How can a helical minibinder cover a surface that mixes oily side chains, charged groups and exposed backbone? The site on the bacteriocin resistance YdeI/OmpD-like protein from Algoriphagus has aromatic rings and glycines in its loops, methionines on its strands, and lysines and arginine nearby. A partner has to shield the nonpolar parts from water without stranding the polar ones.

Target sequence: MQLLIEGEFFLERFSGKGGWTFVRLPISQLGNRNYFGMLKVSGKIDSMEFDQKTLMPIGDGCLFLPVSKDIRKKIEKEEGQRVQLVLYRDEVPNDLPEELKDCLLDDPGKLDLFLKLELGDRKKWLELIYSSATEDQKAERIVRLLDFLG

Starting binder, 85 residues: SSAEIEFRDPMDLLSEALEEIIADTSSAKALKSFKKFAKNFMEKKFKKFLKQLGLENDKVIISIFEKYYNSIVSMFDKKIKELEQ

Predicted starting complex, target first:
Amino acid sequence: MQLLIEGEFFLERFSGKGGWTFVRLPISQLGNRNYFGMLKVSGKIDSMEFDQKTLMPIGDGCLFLPVSKDIRKKIEKEEGQRVQLVLYRDEVPNDLPEELKDCLLDDPGKLDLFLKLELGDRKKWLELIYSSATEDQKAERIVRLLDFLG
Amino acid sequence: SSAEIEFRDPMDLLSEALEEIIADTSSAKALKSFKKFAKNFMEKKFKKFLKQLGLENDKVIISIFEKYYNSIVSMFDKKIKELEQ
Repeated sequence: MQLLIEGEFFLERFSGKGGWTFVRLPISQLGNRNYFGMLKVSGKIDSMEFDQKTLMPIGDGCLFLPVSKDIRKKIEKEEGQRVQLVLYRDEVPNDLPEELKDCLLDDPGKLDLFLKLELGDRKKWLELIYSSATEDQKAERIVRLLDFLG
Repeated sequence: SSAEIEFRDPMDLLSEALEEIIADTSSAKALKSFKKFAKNFMEKKFKKFLKQLGLENDKVIISIFEKYYNSIVSMFDKKIKELEQ
């Protein structure tokens, strides 16, 4: 996983009382983003781990990370307080088919190795596997991935 | 098609993020303010996406955007109605 940000940040609230809570993050410290300027991350806020959260642009050279009520209860913090944040680029894509995820999980260590591939290489493997004309061809291409991963 | 996949993935991420934000908002006033931001954000980014890919007249991509846009607006309006009751 690629470390994106580590440090202390303030919890802020959009539009004051009754608004949603977030952490504001500088874009200059973040990696490649999609066409809409969004980035998917995993990491840790204080002692609480999370995965698959999306950073949204707010238009002022920043992205923001939503911090839900459930998270705030677990870390026992509210807006105005500081949180320790560690963010990594999330390497489990939204389009990872459950079938492939299950295959990677059944072979010890393979999911971790797949997630360590560069994003472009992961996309190429997904395109190869899911462009298969038959289930037999798909199975063969999954085995090729597993062998490639070692 | 590749353009359809490249457009759907960001819209899915946006929908997921907005759903989380909507759930965390307890003021109708705050949510109405954020709805205006979200609508403008979607419209601006979609226009840019179409222009960059030369798809300004692609009826399929435009139809896909309209379905996502209307679905997201509906999520805001449902929660706003609940908060105003």

The binder meets the site with two helices and the loop between them. Each candidate is made from, and compared with, the current lead, initially this starting design. Mutations are always in the binder. All structures and binding effects here are computed estimates that only experiments could confirm.

Problem: Is L18->K a mutation I'd regret ordering, binding-wise?

Solution: Probably; predicted binding gets far worse. L18 in helix 1 only grazes target M56, yet with lysine the binder finds no reliable placement. The leucine may support the binder's own packing, or a charge may be unwelcome beside methionine.

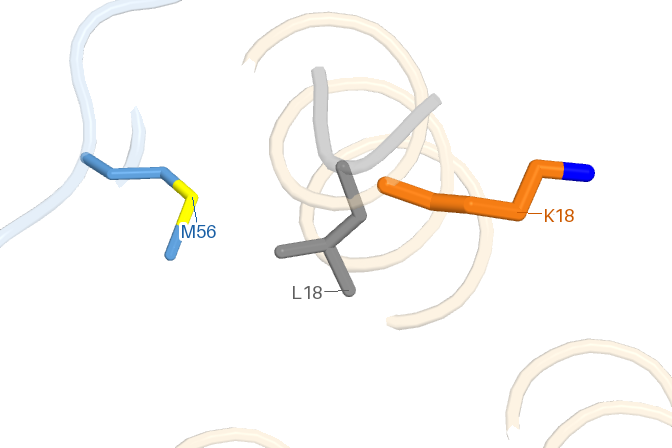
L18->K near target M56, overlaid on the earlier pose, with the old side chain gray, the new one orange and the target blue. Each close-up shows one of several predicted models, with close polar atoms joined by dashes; the discussion ignores those that don't recur across predictions.

Problem: Does the F7->Y + F46->A candidate bind less well than the current lead?

Solution: Yes, much less well in the prediction. F7 in helix 1 rests against target F36, which F46 in helix 2 brushes. No convincing complex remains. Adding a hydroxyl or deleting a ring could disturb this nonpolar cluster, but the pair cannot tell us which matters.

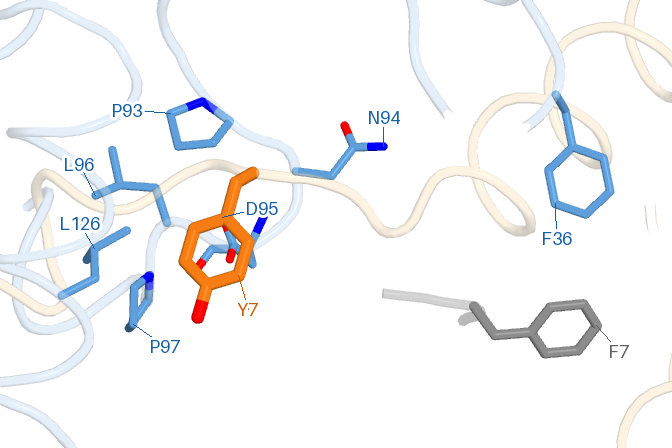
F7->Y, overlaid on the earlier pose, with target F36, P93 through P97 and L126.

Problem: Is the binder worse after A30->Y + K45->I?

Solution: Yes, it is expected to bind worse. Within helix 2, Y30 gains a hydrogen bond to the backbone of target S15, and I45 still meets target F36. However, binder D24 loses its bond to the backbone of target K69, and binder F34 leaves target F14. The larger ring may displace its neighbours.

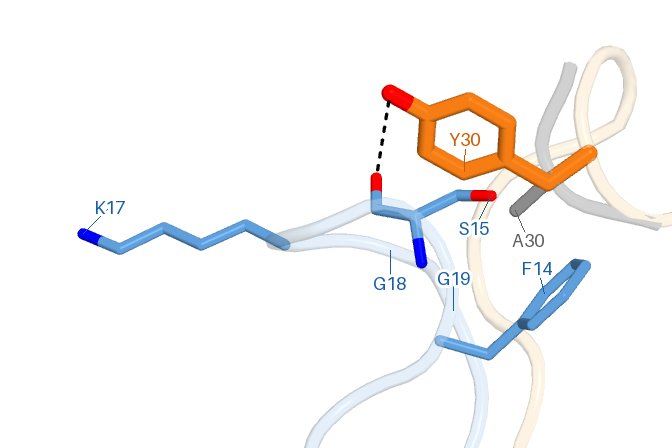
A30->Y beside target F14, S15, K17, G18 and G19.

Problem: Does F37->L affect how the binder binds?

Solution: It doesn't appear to in the model, so the lead stays. This helix 2 position trades glancing contact with target P57 and I58 for packing against target F14, plausibly an even exchange.

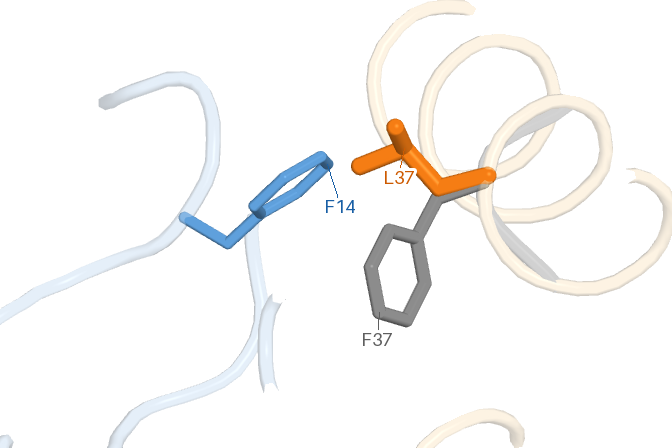
F37->L beside target F14, with the old binder overlaid on the new pose.

Problem: Would I regret ordering D24->F + F34->L?

Solution: Probably; computed binding falls sharply, with no dependable pose. D24 in helix 1 forms a salt bridge with target R72 and hydrogen bonds to the backbone of target T21 and K69. Phenylalanine can do neither. In helix 2, L34 also gives up the ring that lies against target F14 and W20, so both mutations may contribute.

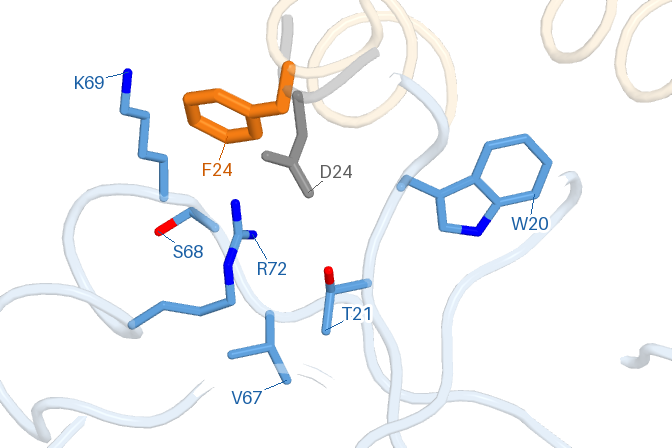
D24->F among target W20, T21, S68, K69 and R72.

Problem: Does the T25->K candidate bind less well than the current lead?

Solution: Yes, it is predicted to bind far less well. T25, in the binder's loop, lightly touches target G18, G19 and W20, and the lysine version cannot be placed with confidence. A positive charge may suit this aromatic and glycine surface poorly.

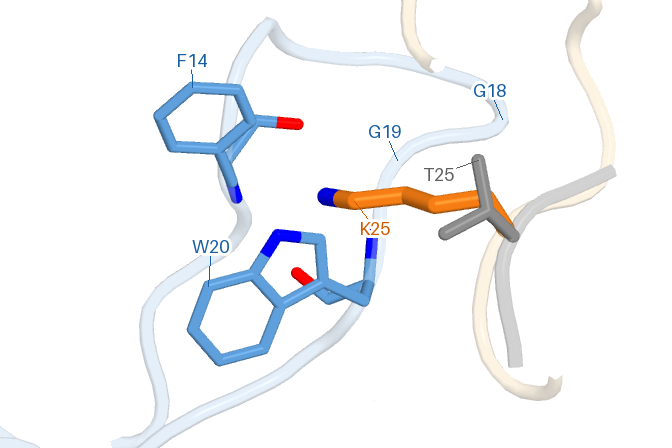
T25->K, overlaid on the earlier pose, with target F14, G18, G19 and W20.

Problem: Does L18->W + D24->T make a worse binder?

Solution: Yes, a far worse one by prediction, and no trustworthy pose emerges. Threonine lacks the charge that pairs D24 with target R72, while tryptophan adds bulk near target M56. Either could be responsible.

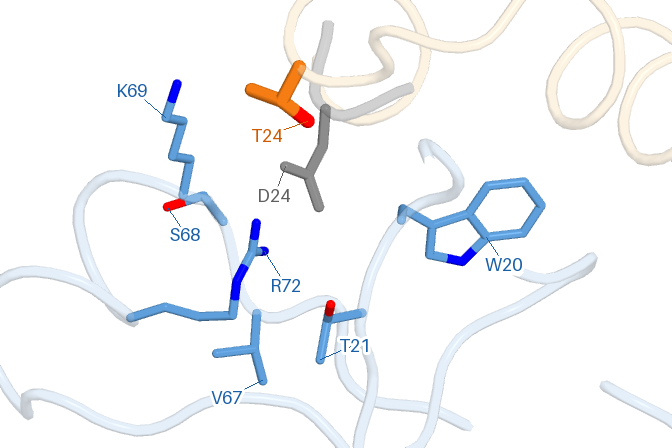
D24->T among target W20, T21, S68, K69 and R72.

Problem: Can you tell me whether L13->Q affects binding?

Solution: It seems to: predicted binding improves. L13 in helix 1 leans on target K40. Glutamine keeps that contact, reaches target M38 and T54, and hydrogen bonds to T54. An amide probably suits this partly polar stretch of strands better than a pure hydrocarbon. This candidate becomes the current lead.

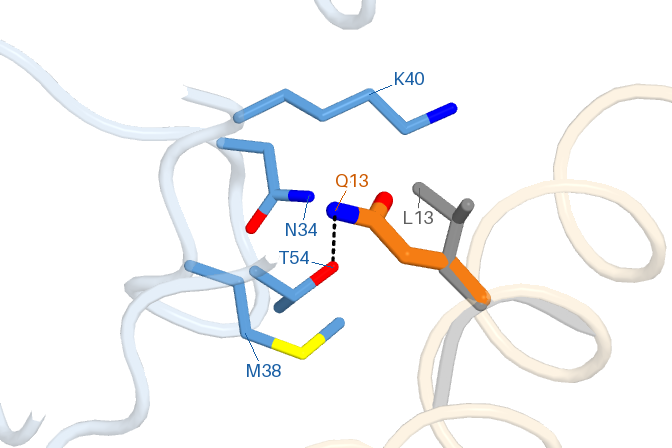
L13->Q with target N34, M38, K40 and T54, the old binder overlaid on the new pose.

Problem: Is S33->K something I'd regret ordering?

Solution: Not really; modelled binding is unchanged, and so is the lead. S33 in helix 2 skims target F14 and S15. Lysine lies more fully against F14, to no evident benefit.

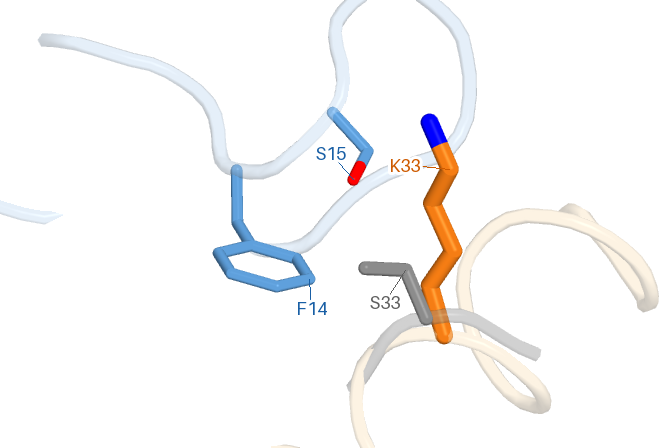
S33->K beside target F14 and S15.

Problem: Does the I21->F + S26->H candidate bind less well than the current lead?

Solution: Yes, far less well, as computed. I21 in helix 1 nestles against target W20, M56 and P66; phenylalanine loses M56, and the binder shifts. Loop positions 26 and 27 both lose their backbone hydrogen bonds to target G18, while binder Q13 and D24 lose bonds to target T54 and T21, respectively. The ring may be too bulky, though histidine could share the blame.

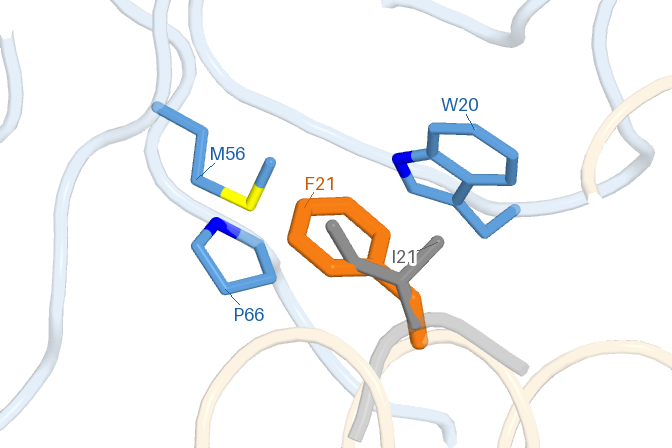
I21->F against target W20, M56 and P66.

Problem: Is the binder worse after S2->L + I21->L?

Solution: Yes, predicted binding is worse. Position 2, at the start of helix 1, loses a faint contact with target E127. L21 keeps isoleucine's partners and adds target F64, but the pose moves and binder F37 leaves target I58. Side-chain shape at 21 may matter, although the mutation is not tested alone.

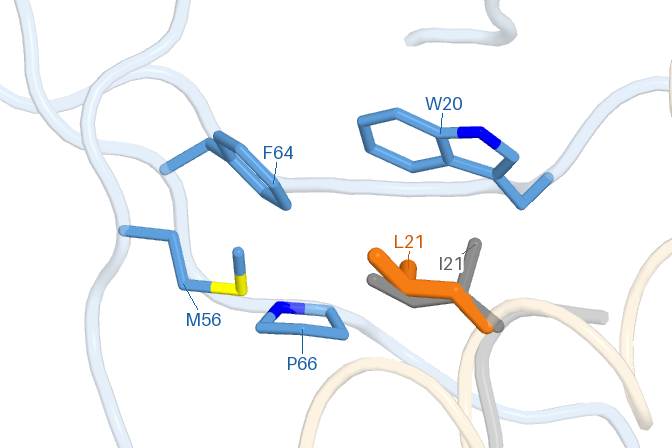
I21->L against target W20, M56, F64 and P66.

Problem: Does E20->L + F49->Y affect binding?

Solution: Not appreciably in the prediction, and the lead stands. L20 in helix 1 gives up a salt bridge with target K53. Y49 in helix 2 stays against target Y35 and adds a hydrogen bond to it through its own backbone. The effects may cancel, or both may be small.

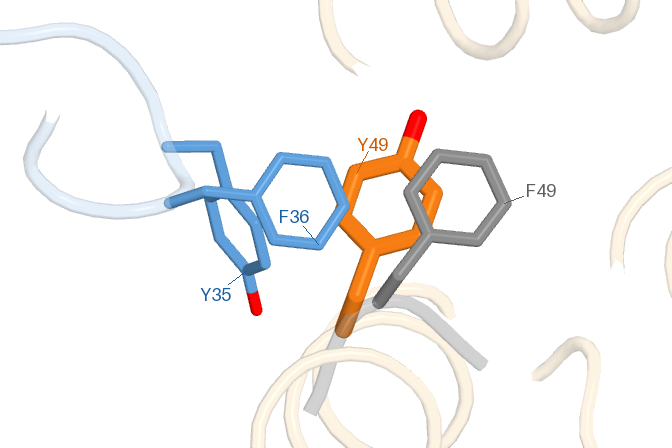
F49->Y beside target Y35 and F36.

Problem: Would I regret ordering T25->F + Q52->D?

Solution: Not really; expected binding is about the same, and neither is kept. F25 settles against target F14, G19 and W20, and D52 in helix 2 hydrogen bonds to target Y35, while binder D24 loses contact with target S68. Room for a ring at 25 suggests that lysine's trouble there is charge more than size.

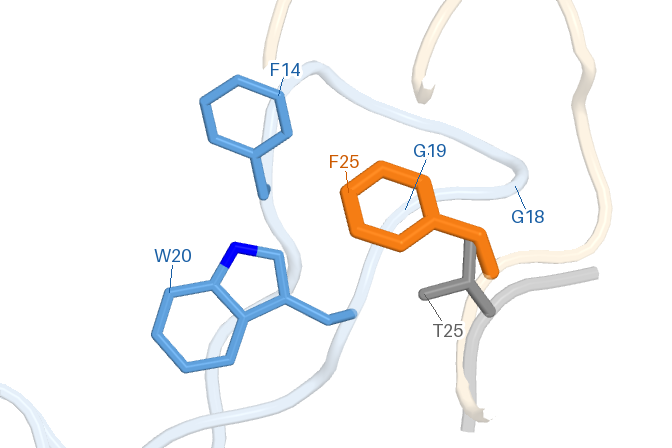
T25->F with target F14, G18, G19 and W20.

Problem: Does the A17->D + F34->W candidate bind less well than the current lead?

Solution: Yes, predicted binding is much weaker. A17 in helix 1 touches target T54, and aspartate adds hydrogen bonds to it. W34 retains target F14 and W20 and reaches F64. Meanwhile, binder Q13 loses packing against target M38 and T54, and binder D24 against target W20. Burying a charge or fitting a larger ring may cost more than the new contacts return.

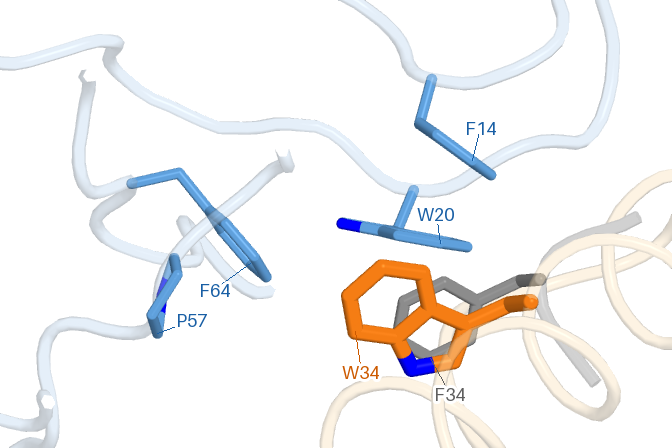
F34->W among target F14, W20, P57 and F64.

Problem: Does A17->L + K45->V make a worse binder?

Solution: No, it is predicted to bind better. Where alanine meets only target T54, L17 also reaches M56, F64 and P66, plausibly filling a nonpolar hollow. V45 keeps lysine's contact with target F36. Binder F37 and F41 close onto target M56, though binder Q13 loses target M38 and T54, hydrogen bond included. The credit belongs to the pair, and both join the current lead.

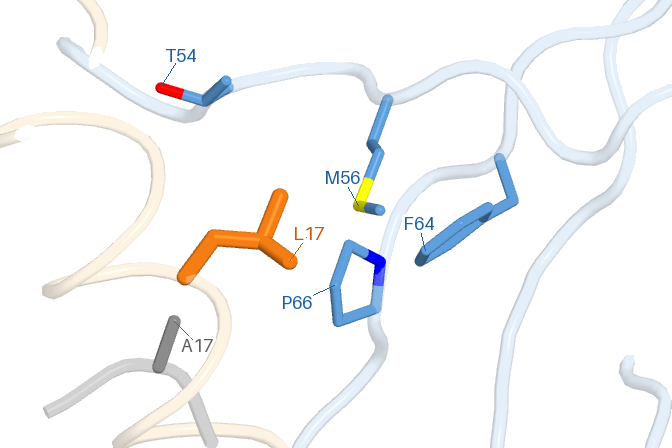
A17->L against target T54, M56, F64 and P66.

Problem: Does S33->K affect binding in this new lead?

Solution: It doesn't appear to; computed binding holds level. Lysine again turns a light touch on target F14 into fuller contact without a payoff, so serine stays.

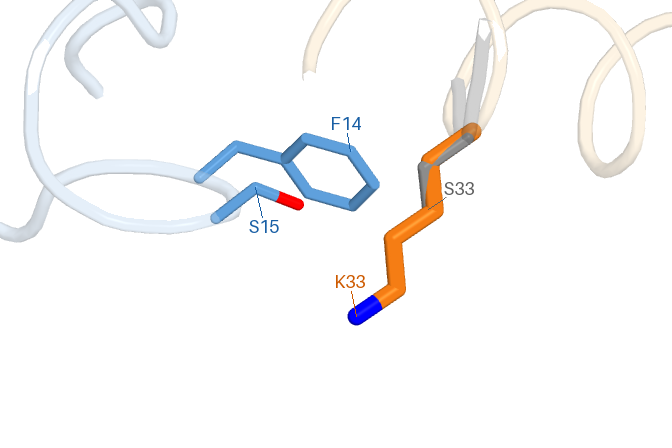
S33->K next to target F14 and S15.

Problem: Is L14->Y + F37->I an order I'd regret?

Solution: Probably; modelled binding gets worse. Y14 in helix 1 keeps target M38 and M56 and adds F36, while I37 abandons target M56 and I58 for F14. Binder L17 and I21 both lose target F64, and binder F41 loses target M56. The pair seems to loosen the packing over the strands.

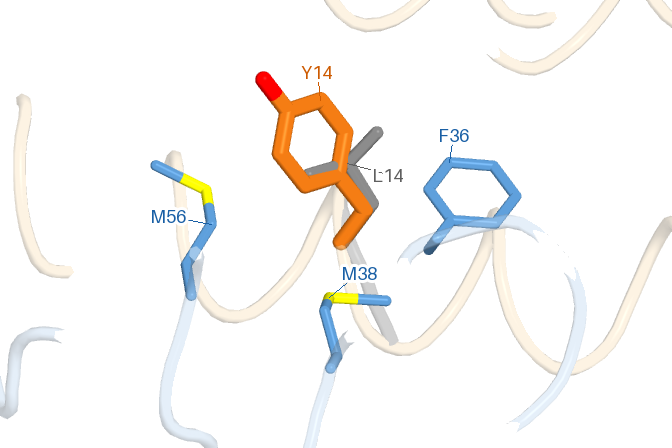
L14->Y with target F36, M38 and M56, the old binder overlaid on the new pose.

Problem: Does the F7->L + P10->I candidate bind less well than the current lead?

Solution: No, it is expected to bind better. In helix 1, L7 preserves the contact with target F36, and I10 extends from that ring to target N34 and Y35. Binder E6 and L53 also gain target Y35, and binder F49 gains target F36. Replacing proline restores a backbone NH and may steady the helix, though neither mutation is isolated. Both are carried forward.

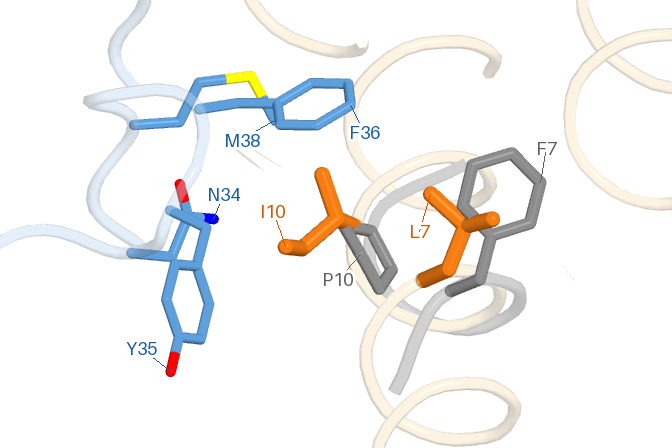
F7->L + P10->I with target N34, Y35, F36 and M38.

Problem: Is the binder worse after S26->R?

Solution: No, predicted binding is about the same, and the lead stays. Arginine keeps the backbone hydrogen bond to target G18 and adds packing there, but brings its charge near target R13, perhaps offsetting any gain.

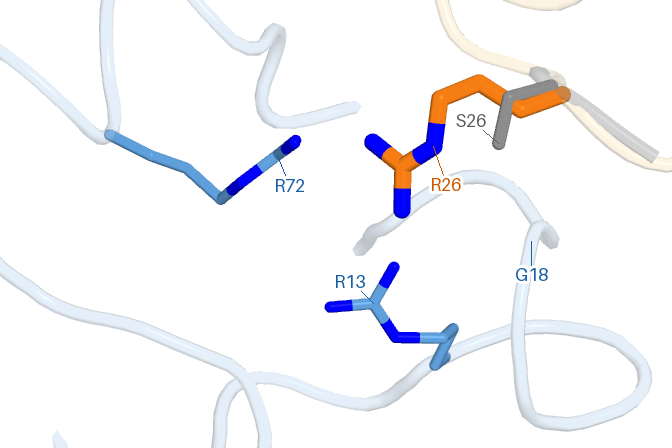
S26->R with target R13, G18 and R72.

The best design overall carries F7->L + P10->I + L13->Q + A17->L + K45->V. It is predicted to bind far better than the start, with a confidently modelled interface.

Final sequence: SSAEIELRDIMDQLSELLEEIIADTSSAKALKSFKKFAKNFMEKVFKKFLKQLGLENDKVIISIFEKYYNSIVSMFDKKIKELEQ

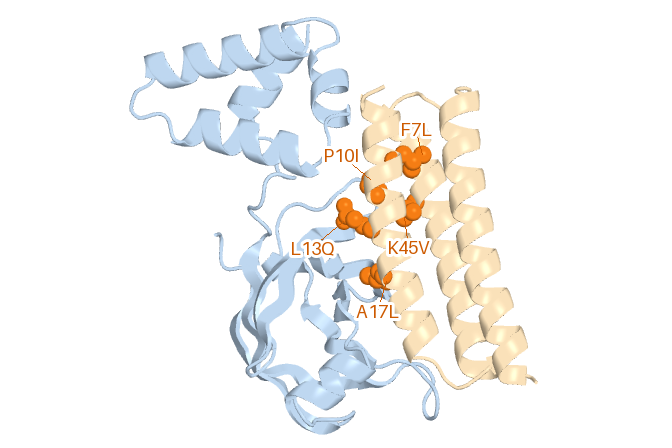
The final complex, with the target pale blue, the binder pale orange and side chains that differ from the start as orange spheres.

The predictions favor a closely fitted nonpolar face. On the binder, that means aliphatic L14, L17 and I21 over the patch formed by target W20, M38, M56, F64 and P66, flanked by the rings of binder F34, F37 and F41. Around target Y35 and F36, they favor hydrophobic side chains at binder positions 7, 10, 11, 45, 49 and 53. Glutamine is preferred to leucine at binder position 13, beside target K40, although its hydrogen bond does not persist in the final design.

They also favor preserving the polar anchors: binder D24 against target R72 and the nearby backbone, and the backbone of binder S26 and S27 against target G18. They argue against lysine at binder positions 18 and 25 and, less certainly because the mutations come in pairs, against a charge at 17 or reshaping 14, 21 and 34. Above all, they disfavor extra contacts that come at the expense of this central packing and its polar anchors.